Target, a bacterial large polyvalent protein associated domain-containing protein: MEKKTYITEAERKKCRRVADAFAELEDADVVVVDVGRYGFVKLQYYTPPIGFENDFTFTDSRELFEDLWQEWLNMQLYWIAEGTPLLEDGYDEVFKSLPEEKQNELMGRKKHFAKTAGIEIM

Starting minibinder, 65 residues: EGYLYSNGRILKYIASKSGDPAAVTQESVNERLSELVDAYEEDDEEGAFSDLIAEIKEFSKSLLQ

Backbone model:
């Protein structure tokens, strides 16, 4: 039987801070739920009748942070490139196509999120 | 435990689609989530976590009705 990984109390405190900081970012179609010993679960929203079908579980604060950041960033890139052929090239290509000032703005949001969340960006 | 972390935008959207919007609050959602998590805290059976997640998803869907 594979051993289930439970979140440590130290990581749970860190994840709590990450989830609080993420709630300030806005405009992500996800919620994060503290599920006790199992850690933190991200639920992705889909329009009815699907609702919250996709779930992702995290027991590591850095992994939770990076996942939530990517979720928010992809949403921003989607809104920027909606209705354009750039979306067919993927989100990495959308980001590369942005003016340098816009790229810096988005990465500045990551730095702010990391600071609030207590996560070091390497 | 059993706390939903959201800026309120998703919760307000869910309430706007609910048959009883006044019942969809941060407090009521957190209370129900806490109950669900607590119910599985003592459950050491294989699949208990999957069952918990399924119940949380069903609760979330029920809010959209």
């Amino acid at each position: 039987m594979e051993k289930k990984t439970y979140i440590t109390e130290a990581e749970r405190k860190k994840c709590r801070r990450v989830a609080d900081a993420f709630a300030e970012l806005e405009d992500a179609d996800v919620v994060v739920v503290d599920v006790g010993r199992y850690g933190f679960v991200k639920l992705q929203y889909y329009t009815p009748p699907i609702g919250f079908e996709n779930d992702f579980t995290f027991t590591d604060s850095r992994e939770l942070f990076e996942d939530l950041w990517q979720e928010w960033l992809n949403m921003q890139l989607y809104w920027i490139a909606e209705g354009t052929p750039l979306l067919e090239d993927g989100y990495d290509e959308v980001f590369k196509s942005l003016p340098e000032e816009k790229q810096n703005e988005l990465m500045g949001r990551k730095k702010h999120f990391a600071k609030t969340a207590g996560i070091e960006i390497m | 435990e059993g706390y939903l972390y959201s800026n309120g935008r998703i919760l307000k959207y869910i309430a706007s689609k609910s048959g009883d919007p006044a019942a969809v609050t941060q407090e009521s959602v957190n209370e129900r989530l806490s109950e669900l998590v607590d119910a599985y805290e003592e459950d050491d059976e294989e699949g208990a976590f999957s069952d918990l997640i399924a119940e949380i998803k069903e609760f979330s869907k029920s809010l959209l009705q």

The site centres on the target's Val30–Gly36 strand and a hydrophobic surface including Tyr38, Val41, Tyr45 and Phe52, bordered by Arg37 and several acidic residues. The binder pairs its N-terminal backbone with that strand and rests three helices around it. All structures and binding outcomes here come from computation, not measurement. Each variant is compared with the parent, the best design so far.

## Variant 1: I14T/Y40Q/K57V/S60V

I14T/Y40Q/K57V/S60V seems to diminish predicted affinity. In the parent, Ile14 and Ser60 touch target Phe52, Tyr40 makes a backbone hydrogen bond to target Arg37, and Lys57 pairs with target Asp55. The variant has no reliable pose, and no single substitution can be blamed.

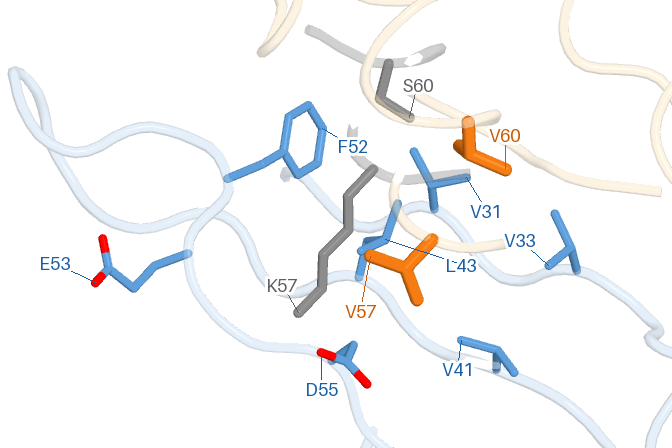
K57V and S60V near target Leu43, Phe52 and Asp55, with old side chains gray, new ones orange and target residues blue. These views use one predicted model apiece and draw its polar contacts as dashes; the text goes by what most predictions agree on, which may be fewer bonds.

## Variant 2: N7S

Predicted binding under N7S is severely impaired. The parent's loop residue Asn7 rests against target Ala23. With the shorter serine the binder cannot be placed confidently, and that modest contact does not explain so large a loss.

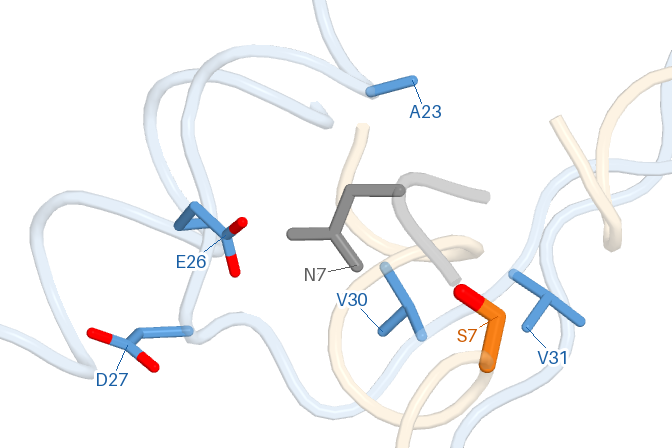
N7S, overlaid on the parent's pose, near target Ala23, Glu26 and Asp27.

## Variant 3: N7R/R9H/V37M/F49V

Expected affinity after N7R/R9H/V37M/F49V is reduced. The parent's Arg9 forms salt bridges with target Asp27 and Asp29, while its Asn7, Val37 and Phe49 supply packing. A mostly neutral histidine may give up that attraction, but the pose is uncertain and the effects cannot be separated.

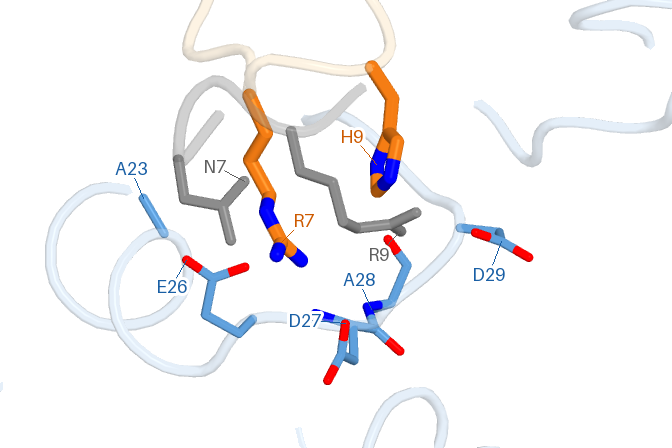
N7R and R9H, overlaid on the parent's pose, near target Ala23, Asp27 and Asp29.

## Variant 4: L33H

L33H is predicted to weaken binding. Leu33, in the binder's second helix, lies against target Val33. No dependable pose emerges, but a polar ring is plausibly a poorer partner for valine.

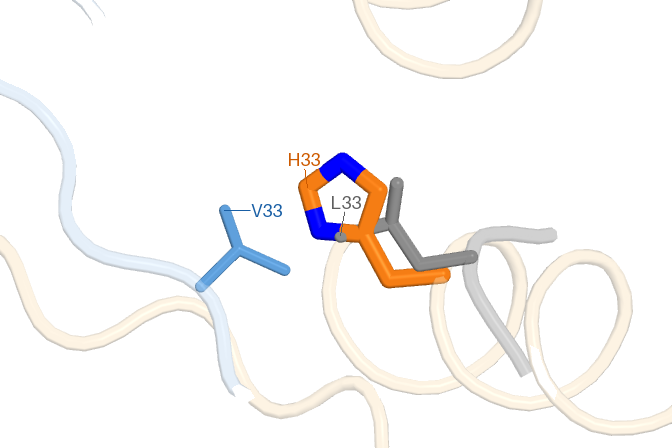
L33H beside target Val33.

## Variant 5: Y13M

Y13M seems to diminish modelled affinity sharply. Tyr13, in the binder's first helix, both touches and hydrogen-bonds to target Tyr45. Methionine lacks the ring and the hydroxyl, which may explain the loss, though its own placement is unresolved.

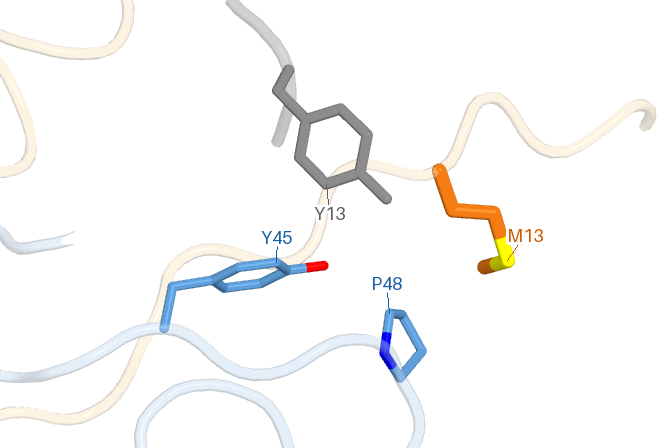
Y13M, overlaid on the parent's pose, near target Tyr45 and Pro48.

## Variant 6: F49L

Computed binding under F49L is improved. In the binder's third helix, leucine keeps phenylalanine's contacts with target Tyr38 and Thr57 but loses target Val41. Among other shifts, binder Ile14 and Lys17 reach target Tyr45 and Pro48, respectively, so the smaller side chain may let the helices settle differently. This variant becomes the parent.

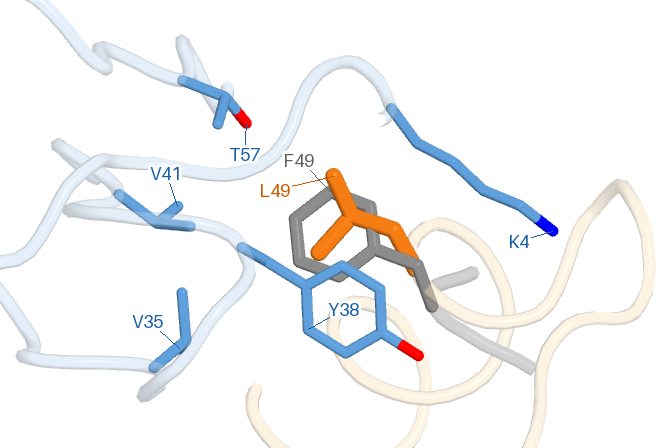
F49L among target Tyr38, Val41 and Thr57.

## Variant 7: Y40R

Predicted affinity after Y40R is essentially unchanged. Binder Tyr40 makes backbone hydrogen bonds to target Arg37 and Tyr38, whereas arginine only grazes them, suggesting that those bonds contribute little. The parent stays.

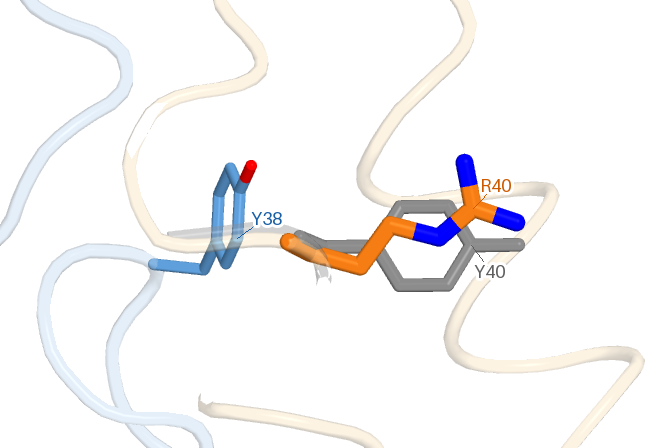
Y40R beside target Tyr38.

## Variant 8: N7M

N7M weakens modelled binding. In this parent, Asn7 hydrogen-bonds to the backbone of target Ala28. Methionine instead lies against target Val31 and Phe52, while binder Ser6 and Lys17 lose packing. The added hydrophobic contact apparently does not repay these losses.

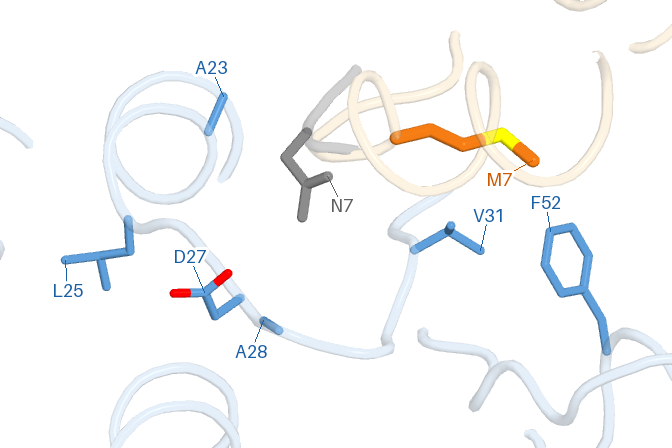
N7M near target Ala28, Val31 and Phe52.

## Variant 9: Y13E

Y13E seems to enhance predicted affinity. The parent's Tyr13 now touches target Tyr45, Thr47 and Pro48 without a hydrogen bond. Glutamate, a good acceptor for a phenolic hydroxyl, restores the bond to Tyr45 and still packs against it. Binder Arg9 also gains a salt bridge to target Asp29, which may help. Y13E is carried forward.

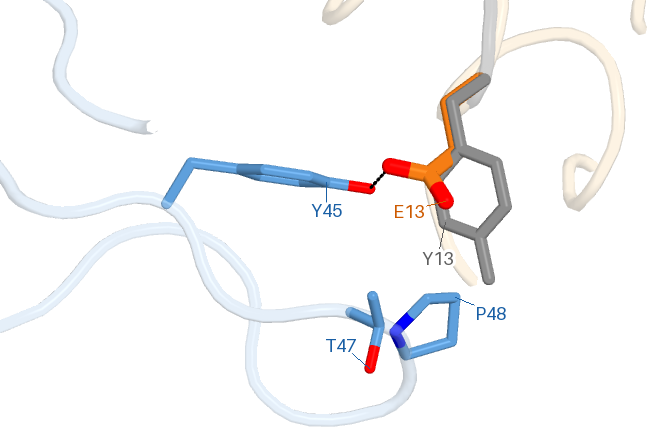
Y13E near target Tyr45, Thr47 and Pro48.

## Variant 10: E1S

Expected binding under E1S is improved. The binder's terminal Glu1 forms a salt bridge with target Arg12, while serine merely brushes target Arg12, Asp34 and Gly36. The contacts do not explain the gain. E1S joins the parent.

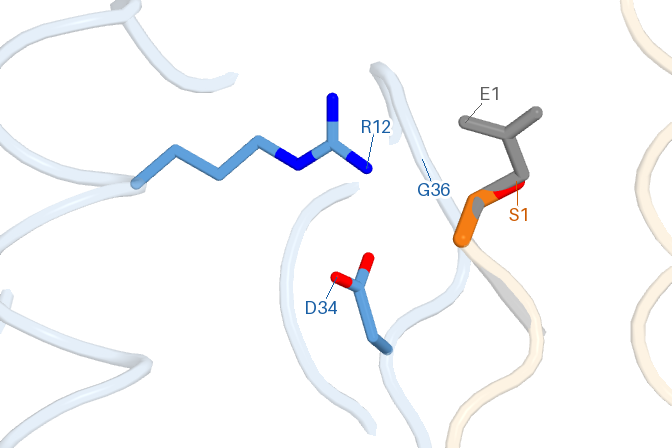
E1S near target Arg12, Asp34 and Gly36.

## Variant 11: E41H

Computed affinity after E41H is about the same. Binder position 41 hydrogen-bonds to target Arg37 through its backbone with either residue, so the side chain probably matters little. The parent keeps glutamate.

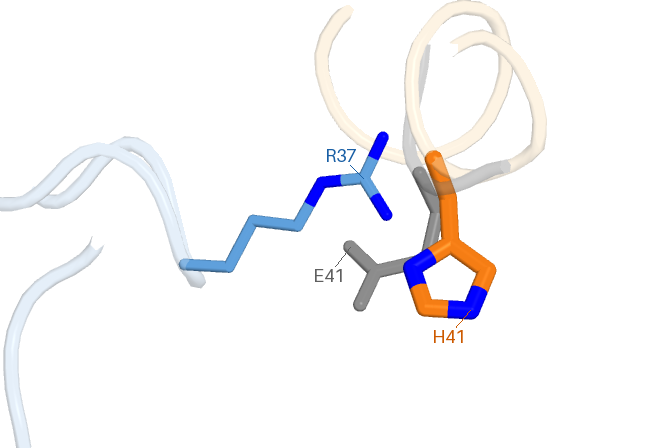
E41H beside target Arg37.

## Variant 12: S1Y

S1Y is expected to weaken binding. Tyrosine settles against target Arg12 and Gly36, which serine hardly reaches. The reason for the loss is unclear, but added contact evidently need not help.

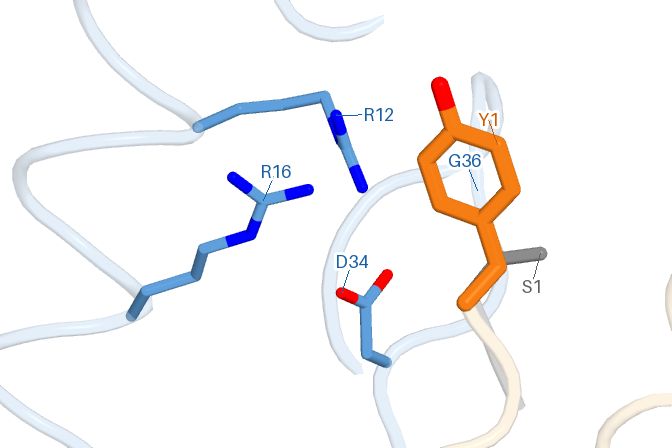
S1Y near target Arg12 and Gly36.

## Variant 13: G2R/S6E/D20N/L64A

G2R/S6E/D20N/L64A seems to enhance modelled affinity. Binder Arg2 trades glycine's backbone hydrogen bond with target Asp34 for a salt bridge with target Asp20. Binder Glu6 touches target Val31 as serine does, and binder position 20 still has no steady contact. Binder Ala64 keeps target Pro48 but loses Pro49. The new charge pair is a plausible contributor, though nothing isolates it. All four substitutions are carried forward.

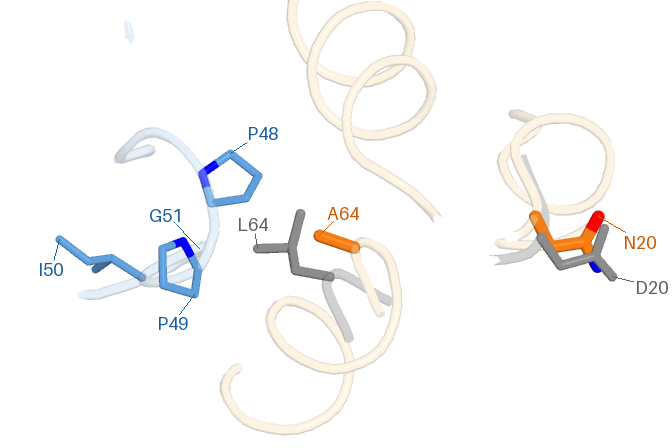
L64A and D20N, with target Pro48, Pro49, Ile50 and Gly51.

## Variant 14: Y3M/I10M/E13L/V37W

Predicted binding under Y3M/I10M/E13L/V37W is greatly impaired. Binder Met3 loses the backbone pairing with target Asp34, and Leu13 cannot keep glutamate's hydrogen bond to target Tyr45. Binder Met10 exchanges target Tyr45 for Phe52, and bulky Trp37 meets target Gly36 instead of Val35. The whole pose shifts, so the damage may be collective.

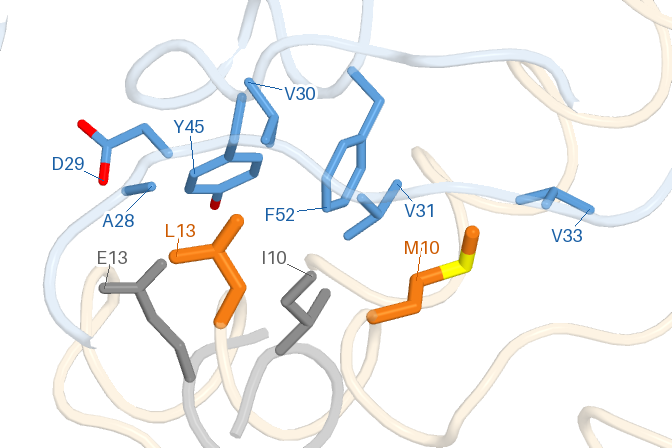
E13L and I10M near target Val31, Tyr45 and Phe52, with the parent overlaid on the new pose.

## Variant 15: I10W

Modelled affinity after I10W is reduced. Tryptophan keeps isoleucine's contacts with target Val31 and Tyr45 and adds Phe52, but binder Glu13 loses its hold on Tyr45. The large ring may crowd out a more valuable interaction one helical turn away.

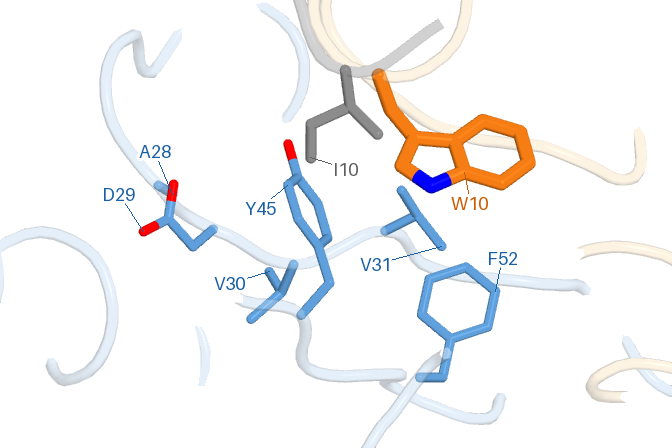
I10W among target Val31, Tyr45 and Phe52.

## Variant 16: R2A/E6N/N7R/S60F

R2A/E6N/N7R/S60F greatly weakens predicted binding. Binder Ala2 loses the salt bridge to target Asp20, and Phe60 loses serine's hydrogen bond to the backbone of target Phe52. Binder Asn6 leaves target Val31 for Leu25, Glu26 and Val30, while binder Arg7 finds no stable partner. The Glu13 bond to target Tyr45 also disappears, leaving several possible causes.

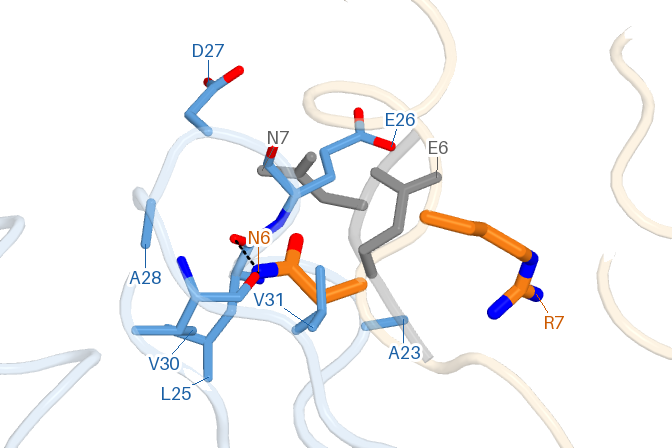
E6N and N7R near target Leu25, Glu26, Val30 and Val31.

## Variant 17: N7A/E13W/K17N/A23S

N7A/E13W/K17N/A23S seems to diminish computed affinity. Binder Trp13 touches target Tyr45 and Thr47 without glutamate's hydrogen bond, and Asn17 keeps only target Pro48. Binder positions 7 and 23 make little or no contact either way. Farther off, binder Lys61 releases target Ile50 and Glu53, so lost polar interactions may share the blame.

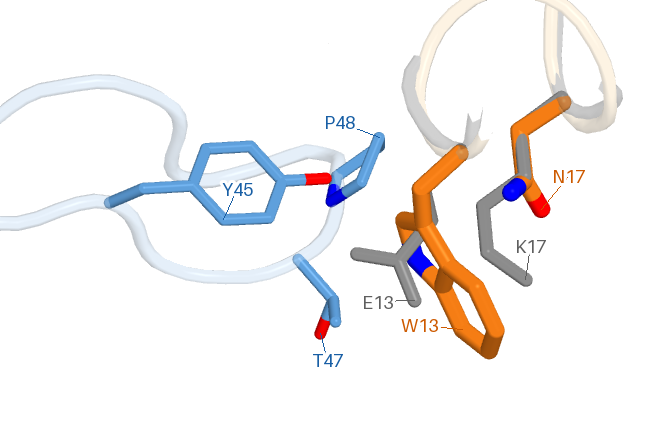
E13W and K17N near target Tyr45, Thr47 and Pro48.

## Variant 18: E13G

Expected binding under E13G is severely impaired. Glycine loses both the hydrogen bond and the packing with target Tyr45, and binder Lys17 and Leu33 lose contacts too. Its flexibility may also destabilize the first helix.

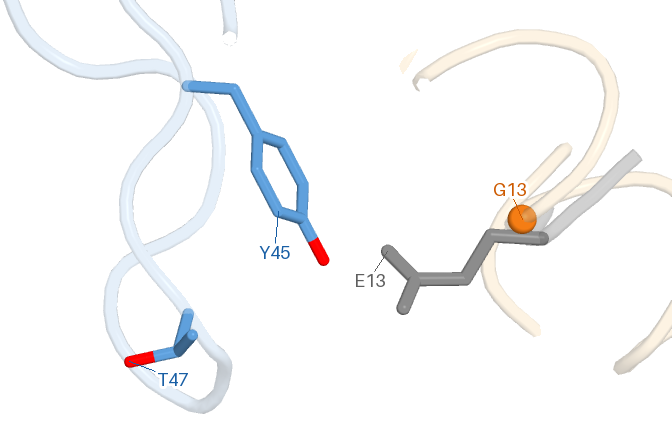
E13G near target Tyr45 and Thr47.

## Variant 19: N7S/R9E/K17E/D43E

Predicted affinity after N7S/R9E/K17E/D43E is roughly unchanged. Binder position 9 lets go of target Ala28 and Asp29, position 17 of target Thr47, and position 43 of target Arg37. Binder Ser7, however, hydrogen-bonds to the backbone of target Glu26 and Ala28, which Asn7 only skims, perhaps offsetting the losses. N7S alone is very costly in the starting design, so its effect appears to depend on context. The parent stays.

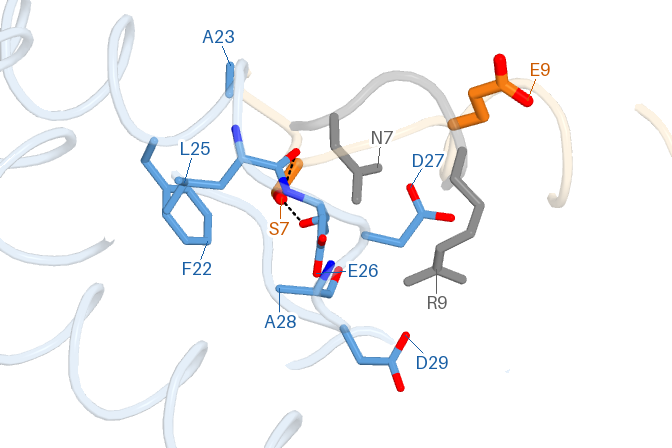
N7S and R9E near target Glu26, Ala28 and Asp29.

## The best design and what the target favors

Variant 13 ranks highest, with far better predicted binding than the start and a confidently modelled interface. It carries E1S/G2R/S6E/Y13E/D20N/F49L/L64A.

Final sequence: SRYLYENGRILKEIASKSGNPAAVTQESVNERLSELVDAYEEDDEEGALSDLIAEIKEFSKSLAQ

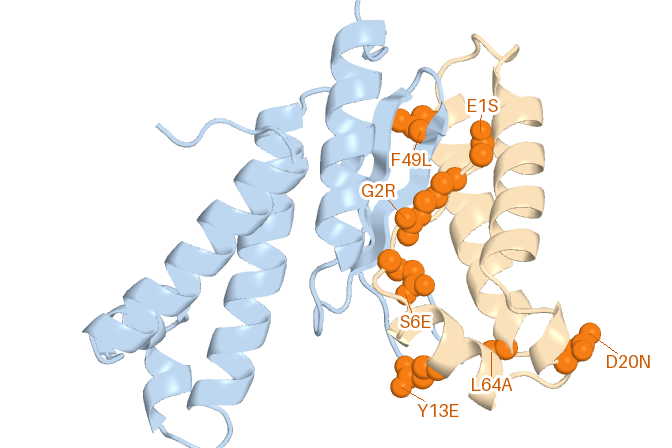
The final complex, with the target pale blue, the binder pale orange and side chains that differ from the start as orange spheres.

The predictions favor a binder whose Tyr3 and Tyr5 pair their backbones with target Asp34 and Val32, and whose medium-sized aliphatic residues cover the hydrophobic surface: Ile10 on target Val31 and Tyr45, Leu33 on target Val33, Val37 on target Val35, and Leu49 on target Tyr38 and Thr57.

Around this core, they favor glutamate at binder position 13, packing against and hydrogen-bonding to target Tyr45, and a small serine at position 1. The best design also hydrogen-bonds Ser60 to the target backbone and matches the charged rim, with Arg2, Arg9, Lys57 and Lys61 facing target acids and Asp44 facing target Arg37, although none of these is tested alone. Binder positions 40 and 41 tolerate the substitutions tried.

The predictions disfavor tyrosine at binder position 1, tryptophan at 10, histidine at 33, and replacements at 13 that give up the bond to target Tyr45. Position 7 calls for caution, since both single substitutions of its asparagine lower predicted affinity.